# Editing a nanobody against a HicB family protein

The target is a bacterial HicB family protein, possibly a single domain of it. The binding site is mostly helical, mixes hydrophobic and charged side chains, and borders a short strand.

Target sequence: MKKQHAFTAIIEHEGDGYTALCPELDIASQGDSVERARKNLTEAIELFFEAASETEIQKRLHEV

Starting nanobody (VHH): QWQLVESGGGLVQAGGSLRLSCTASGFLVSDLPFGWYRQTAGNEREWVALIASGATTIYADSVKGRFTISRDNAKNTVYLQMNSLKPEDTAVYYCTALRKDSLGRLRIAYWGQGTPVTVSS

The two are predicted to dock like this:
């Protein structure tokens, strides 16, 4: 990723754990702590940009 | 030495289901993110699904709600459960594993040989 984008992380307590959502990219993750849920979201975002098709990436970036 | 072997492909009627398997040898599936891609004749490979090492899953919009990627660490296997199959899902399906390079950038490092899926109308 050559250009930096600011993404939102919405973290909520759910049951005995936490969820983290990036609404701009429609990516959600989980963890047993706030920090782990955020880290898992960051990992998923990095994975998405490396591996997803360019068409899918551009579609989600245009909705931001 | 690493190896990824896909299996579970075949011929299925539209509306049917298949589960693809991707078994790793030489490394643990729990250590790496994995993905599934597919390729139709005359086209580039298309991304289908990803599973992060932290178990977060991500899907292409065309398969969201119908396909599920998962892993079974005990069997050292990643799965793609494909439900409500359509003729446009016909393709050769490839399993991939990703690894960080020397600069810390995440890259596709391993590819399987592919397993063909045909969905008849």
């Amino acid at each position: 990723m050559k250009k930096q984008h600011a993404f939102t992380a919405i973290i909520e307590h759910e049951g005995d754990g936490y969820t983290a959502l990036c609404p701009e990219l429609d990516i959600a993750s989980q963890g047993d702590s706030v920090e782990r849920a955020r880290k898992n979201l960051t990992e998923a975002i990095e994975l998405f940009f490396e591996a997803a098709s360019e068409t899918e990436i551009q579609k989600r970036l245009h909705e931001v | 030495q690493w190896q990824l072997v896909e299996s579970g492909g075949g011929l299925v009627q539209a509306g049917g289901s298949l589960r693809l398997s991707c078994t790793a040898s030489g490394f643990l599936v729990s250590d790496l993110p994995f993905g599934w891609y597919r390729q139709t004749a005359g086209n580039e490979r298309e991304w289908v699904a990803l599973i992060a090492s932290g178990a977060t899953t991500i899907y292409a919009d065309s398969v969201k709600g119908r396909f599920t990627i998962s892993r079974d660490n005990a069997k050292n296997t990643v799965y793609l459960q494909m439900n409500s199959l359509k003729p446009e899902d016909t393709a050769v399906y490839y399993c991939t594993a990703l690894r960080k390079d020397s600069l810390g950038r995440l890259r596709i490092a391993y590819w399987g040989q592919g397993t063909p899926v045909t969905v008849s109308s």

Numbering is sequential along each chain, with no antibody scheme. The site includes the target's helical stretches N40–A51 and E56–R60 and its strand D26–S29. Each variant is built from, and compared with, the best design so far, called the parent. All structures and shifts in binding are computed predictions, untested by experiment.

## L50F/I51H/Y59G

What does L50F/I51H/Y59G do to CDR2? The variant underperforms in silico. The parent's L50 rests against target L47 and A51, its I51 grazes L47, and its Y59 backbone hydrogen-bonds to target R60. The variant cannot be placed reliably, so the cause is unclear.

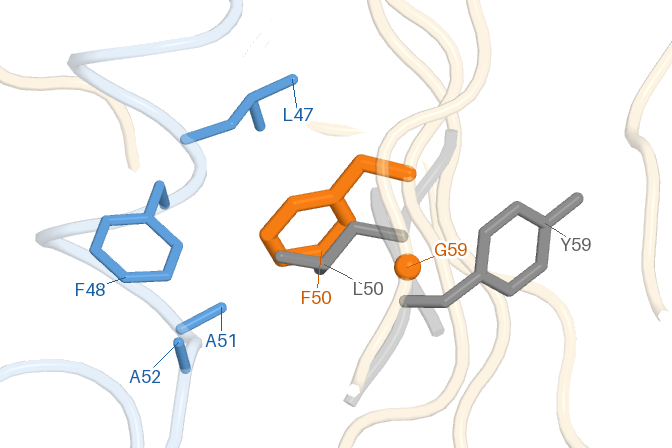
L50F and Y59G near target L47, F48 and A51, with old side chains gray, new ones orange and target residues blue. Only one of the repeated predictions is pictured each time, with dashes for its possible hydrogen bonds; the discussion ignores those that don't recur across predictions.

## S53E/I58W

How does S53E/I58W fare? It underperforms badly in silico, with no dependable pose. The parent's S53 hydrogen-bonds to target E43, which a glutamate could repel. Its I58 nestles among target I27, A44 and F48, where tryptophan may not fit.

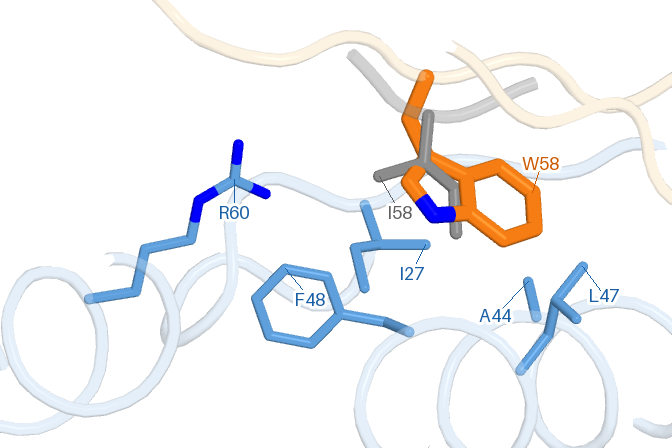
I58W beside target I27, A44 and F48.

## L50D/G54Y

And L50D/G54Y, also in CDR2? The parent outperforms it in silico, and the new geometry is uncertain. Aspartate would put a charge against nonpolar target L47 and A51, while replacing glycine might disturb its backbone hydrogen bond to target E43.

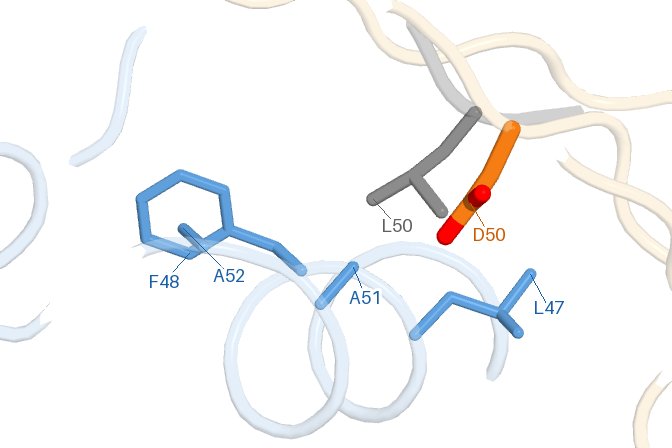
L50D near target L47, F48 and A51.

## P33I/I58Y/R105V

What if P33I/I58Y/R105V alters every CDR? Computed performance drops sharply, and no clear pose emerges. The parent's P33 touches target L47, while its R105 has no steady partner. Tyrosine may crowd target I27, A44 and F48, though that edit is not isolated.

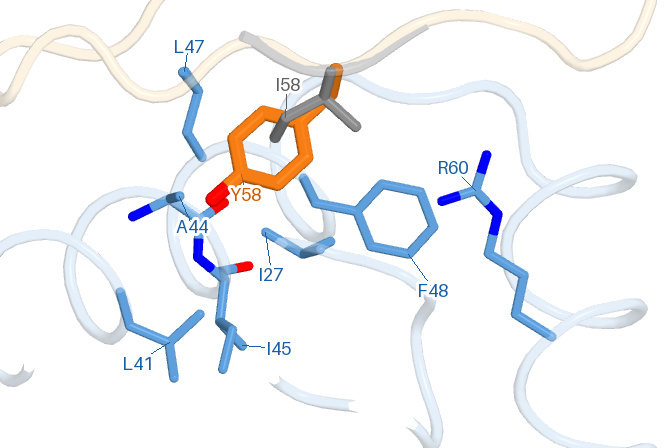
I58Y, overlaid on the parent's pose, among target I27, A44 and F48.

## L106M

Does L106M in CDR3 matter? It roughly ties the parent in silico and is not kept. Methionine meets target L47 as the similarly sized leucine does. Elsewhere, binder W47 gains contact with target A51, and binder G54 loses its hydrogen bond to target E43.

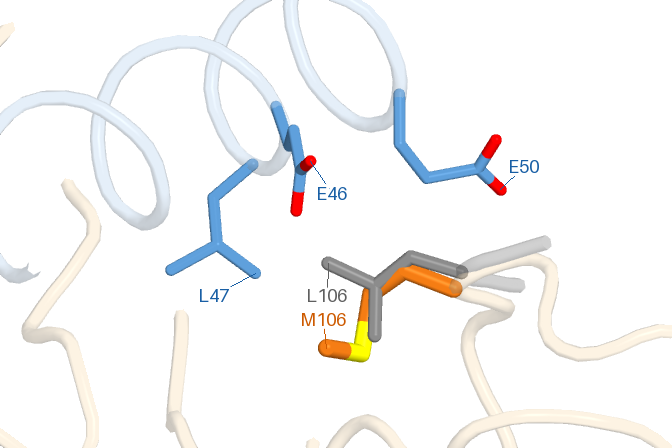
L106M beside target E46, L47 and E50.

## P33T/R107Y

What comes of P33T/R107Y? This pair underperforms in silico, leaving its contacts unresolved. It removes both the CDR1 proline ring that meets target L47 and the CDR3 charge that forms a salt bridge with target E50. Either loss could matter.

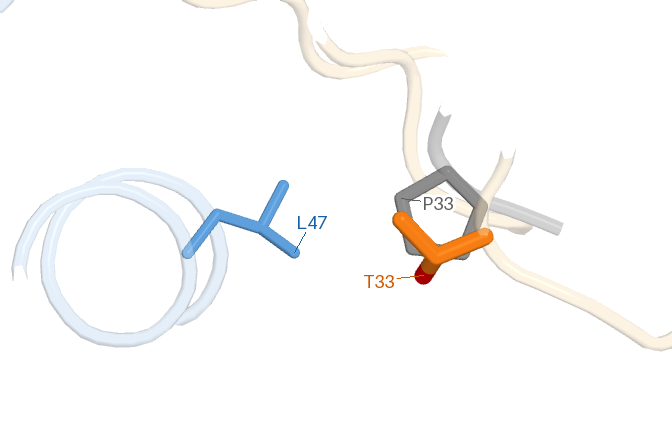
P33T next to target L47.

## A52K/I108H

How about A52K/I108H? In silico it underperforms by a wide margin and lacks a trustworthy pose. The binder's small A52 sits against target E43, so lysine may be too long despite its complementary charge. The parent's I108, in CDR3, only brushes target E50.

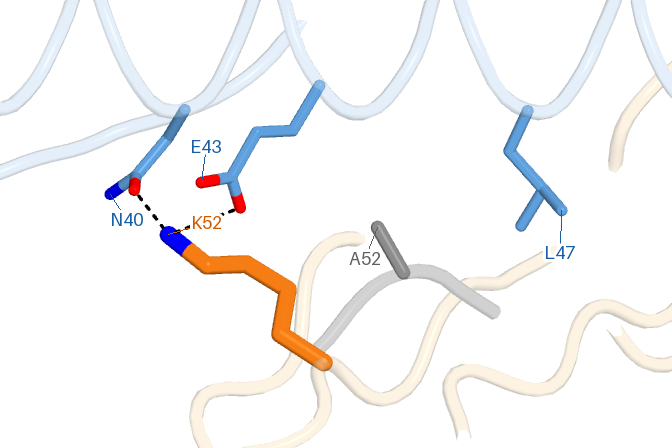
A52K near target N40, E43 and L47.

## L50F/A52Y

What do the aromatic rings of L50F/A52Y bring? The parent far outperforms this variant in silico. Extra bulk facing target E43, L47 and A51 may hold CDR2 off the helix, although no reliable structure confirms it.

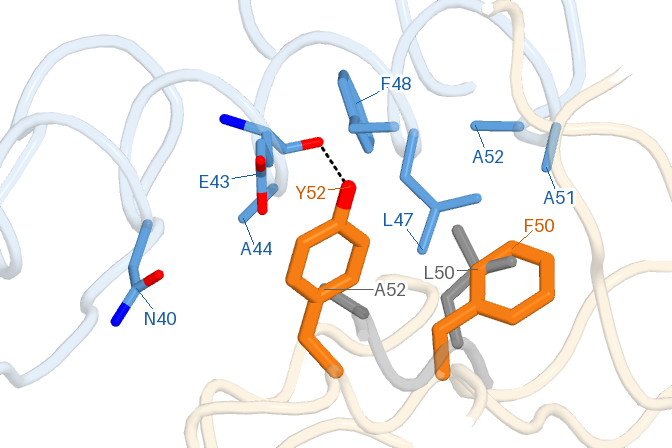
A52Y and L50F facing target E43, A44, L47 and A51.

## R107L

What does R107L do alone? It underperforms in silico. Its placement is uncertain, but leucine cannot keep arginine's salt bridge to target E50. Together with the tyrosine variant, this suggests the positive charge is useful.

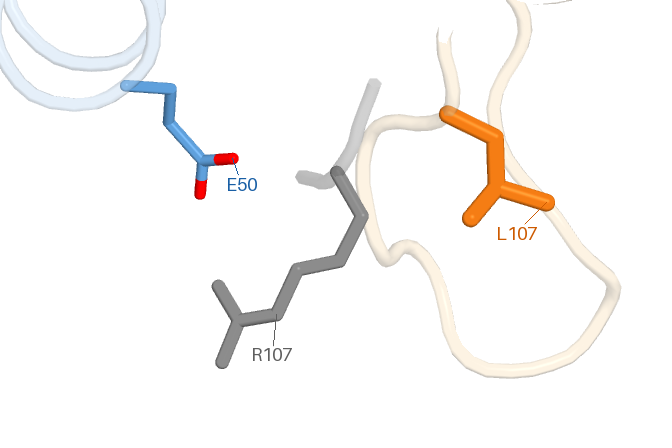
R107L beside target E50.

## A52T/L106F

Where does A52T/L106F land? It outperforms in silico and becomes the parent. In CDR2, threonine keeps alanine's contact with target E43 and adds A44 and L47. In CDR3, phenylalanine reaches beyond target L47 to E43 and E46.

Fuller coverage of the helix seems to outweigh a lost hydrogen bond from binder Y37 to the target's A51 backbone. Even glutamates offer packing surface, along their carbon stems.

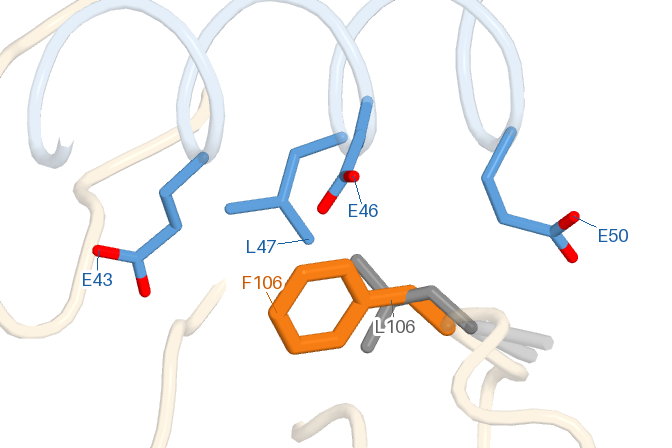
L106F with target E43, E46 and L47.

## P33A/T56N/I58V

How does P33A/T56N/I58V compare? It underperforms the new parent in silico. Alanine still meets target L47, but asparagine trades target A44 for a hydrogen bond to the Q30 backbone, and valine keeps target I27 while losing A44 and F48. Thinner packing probably costs more than is gained, even with binder Y37's hydrogen bond restored.

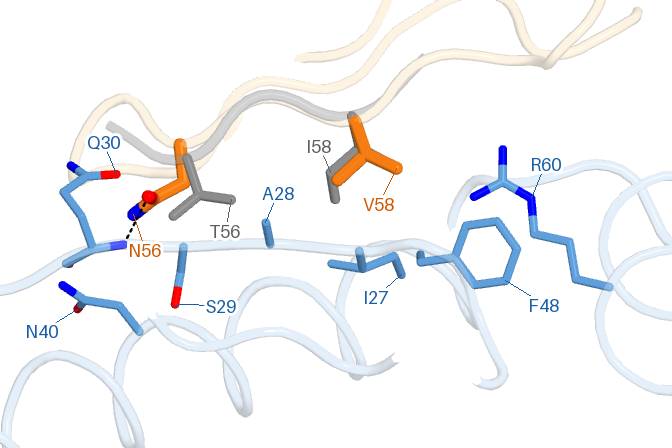
T56N and I58V near target I27, S29, Q30 and F48.

## S53T/T56V/I108P

What follows from S53T/T56V/I108P? The variant outperforms in silico, and all three edits carry forward. Threonine preserves serine's hydrogen bonding to target E43 and adds packing there. Valine covers target S29 and A44 as before, with a methyl replacing a hydroxyl, and proline has no steady partner. A snugger, less polar CDR2 is a plausible reason, but credit cannot be divided.

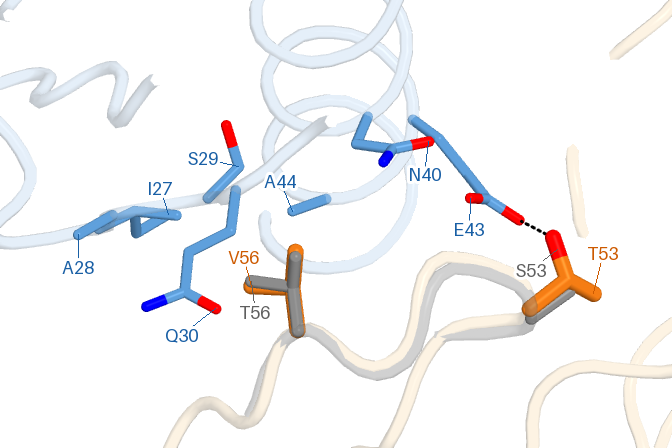
T56V and S53T near target S29, E43 and A44.

## T52F

What is the effect of T52F? It underperforms severely in silico, with no credible pose. Threonine fits against target E43, A44 and L47, apparently leaving little room for a ring. The earlier lysine and tyrosine variants agree with a size limit here.

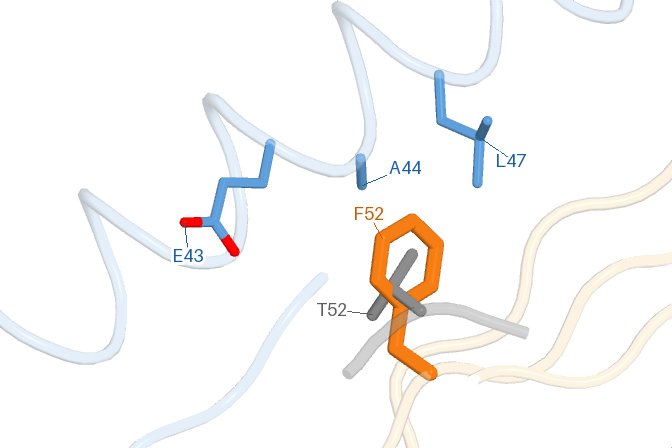
T52F against target E43, A44 and L47.

## T52N

And T52N at the same position? It underperforms in silico too, though less steeply. Asparagine hydrogen-bonds to target N40 and E43 but gives up A44 and L47, while binder G54's backbone bond switches from target E43 to N40. New polar bonds apparently do not repay the lost nonpolar contact.

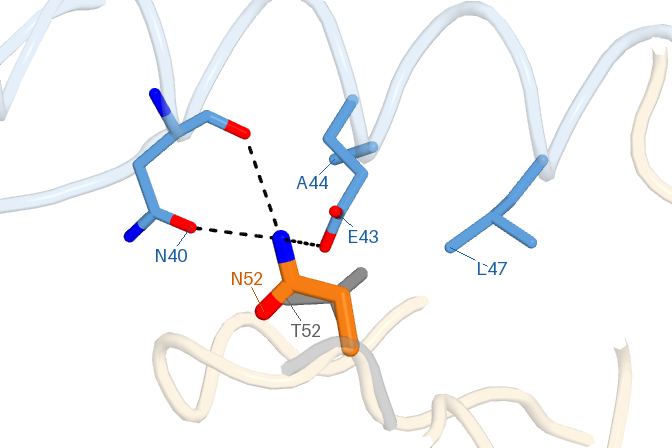
T52N among target N40, E43, A44 and L47.

## L50F/T53K/G54A

How does CDR2 take L50F/T53K/G54A? The variant falls far behind the parent in silico. Phenylalanine retains target L47 and A51, but lysine only skims target E43, and alanine touches target N40 instead of bonding to E43. Losing the loop's hydrogen bonds to E43 is a likely cause, though binder L98 also leaves target L47.

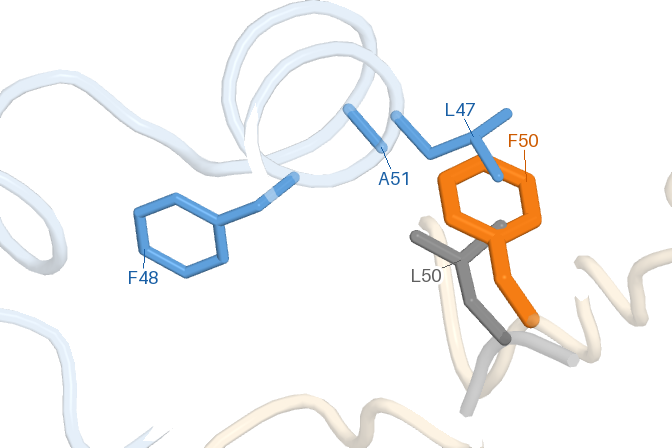
L50F beside target L47, F48 and A51.

## T52N/R105K

What happens with T52N/R105K? The combination underperforms in silico. Lysine gains packing and a salt bridge with target E50, where arginine has no steady contact. Yet asparagine again abandons target A44 and L47, and binder L98 loses L47 too, which may outweigh the new bridge.

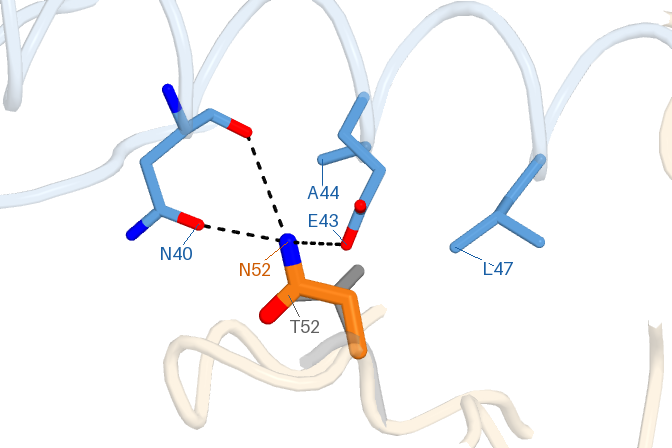
T52N near target N40, E43, A44 and L47.

## S30R/K100R/F106L

Where does S30R/K100R/F106L rank? The parent outperforms it in silico. Binder position 30, in CDR1, stays without a steady partner, and position 100, in CDR3, keeps its salt bridge to target E46. Leucine retains target L47 but loses E43 and E46, making the missing ring the likeliest explanation.

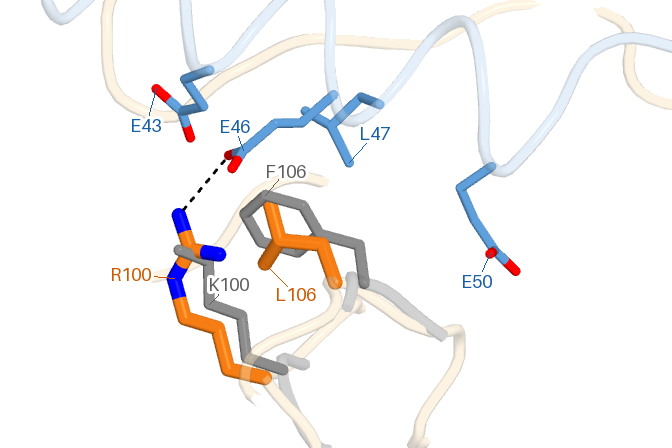
F106L and K100R beside target E43, E46 and L47.

## R105I

Does R105I shift anything? It performs about level with the parent in silico and is set aside. Arginine makes no lasting target contact and isoleucine merely grazes target E50, suggesting a peripheral position.

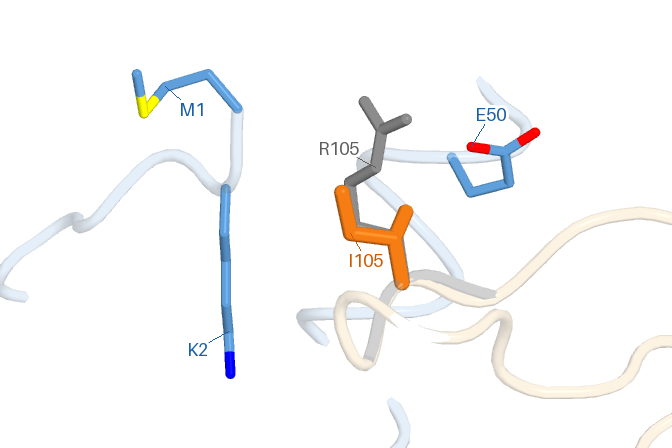
R105I near target M1, K2 and E50.

## L98F

What does L98F do in CDR3? It outperforms in silico and is kept. Phenylalanine holds leucine's contact with target L47 and extends to E50, which binder P108 now touches too. The broader ring probably fills spare room along the helix.

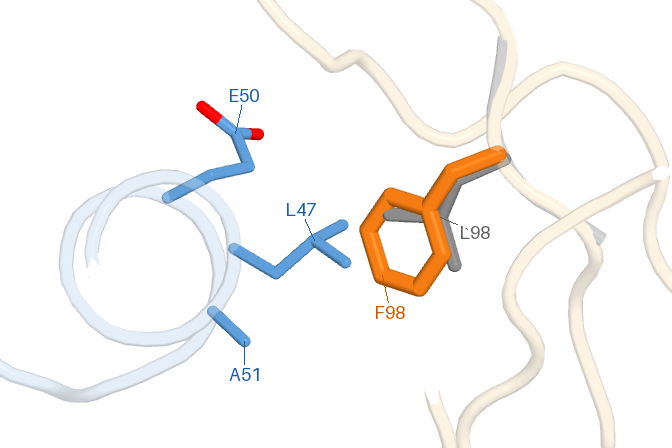
L98F with target L47, E50 and A51.

## A52T/S53T/T56V/L98F/L106F/I108P

The best design carries these edits and far outperforms the start in silico. Its interface is predicted with moderate confidence.

Final sequence: QWQLVESGGGLVQAGGSLRLSCTASGFLVSDLPFGWYRQTAGNEREWVALITTGAVTIYADSVKGRFTISRDNAKNTVYLQMNSLKPEDTAVYYCTAFRKDSLGRFRPAYWGQGTPVTVSS

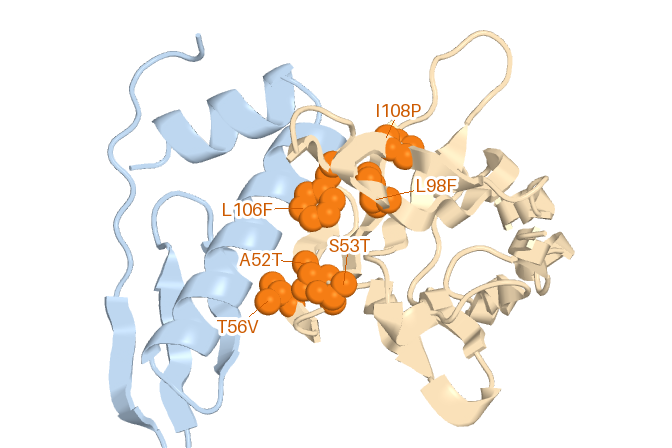
The final complex, with the target pale blue, the binder pale orange and side chains that differ from the start as orange spheres.

## What this target wants from a binder

The predictions favor close packing around target L47, supplied by binder P33, L50 and T52 and the aromatic F98 and F106. Toward the strand, they favor compact hydrophobic side chains, V56 and I58, over target A44 and its neighbors. The binder's framework Y37 and W47 cover target A51.

Polar contacts frame this patch. A small hydroxyl-bearing residue at binder position 53 and glycine at 54 hydrogen-bond to target E43. Binder R107 pairs with target E50, while the unedited framework residues D61 and K64 pair with target K59/R60 and D26, respectively.

The predictions disfavor bulk or asparagine at binder position 52 and loss of the charge at 107. Less certainly, since those edits come in combinations, they disfavor charges at 53, aromatics or a shorter side chain at 58, and phenylalanine or aspartate at 50. Overall, they favor extending packing where there is room, without trading it for extra polar bonds.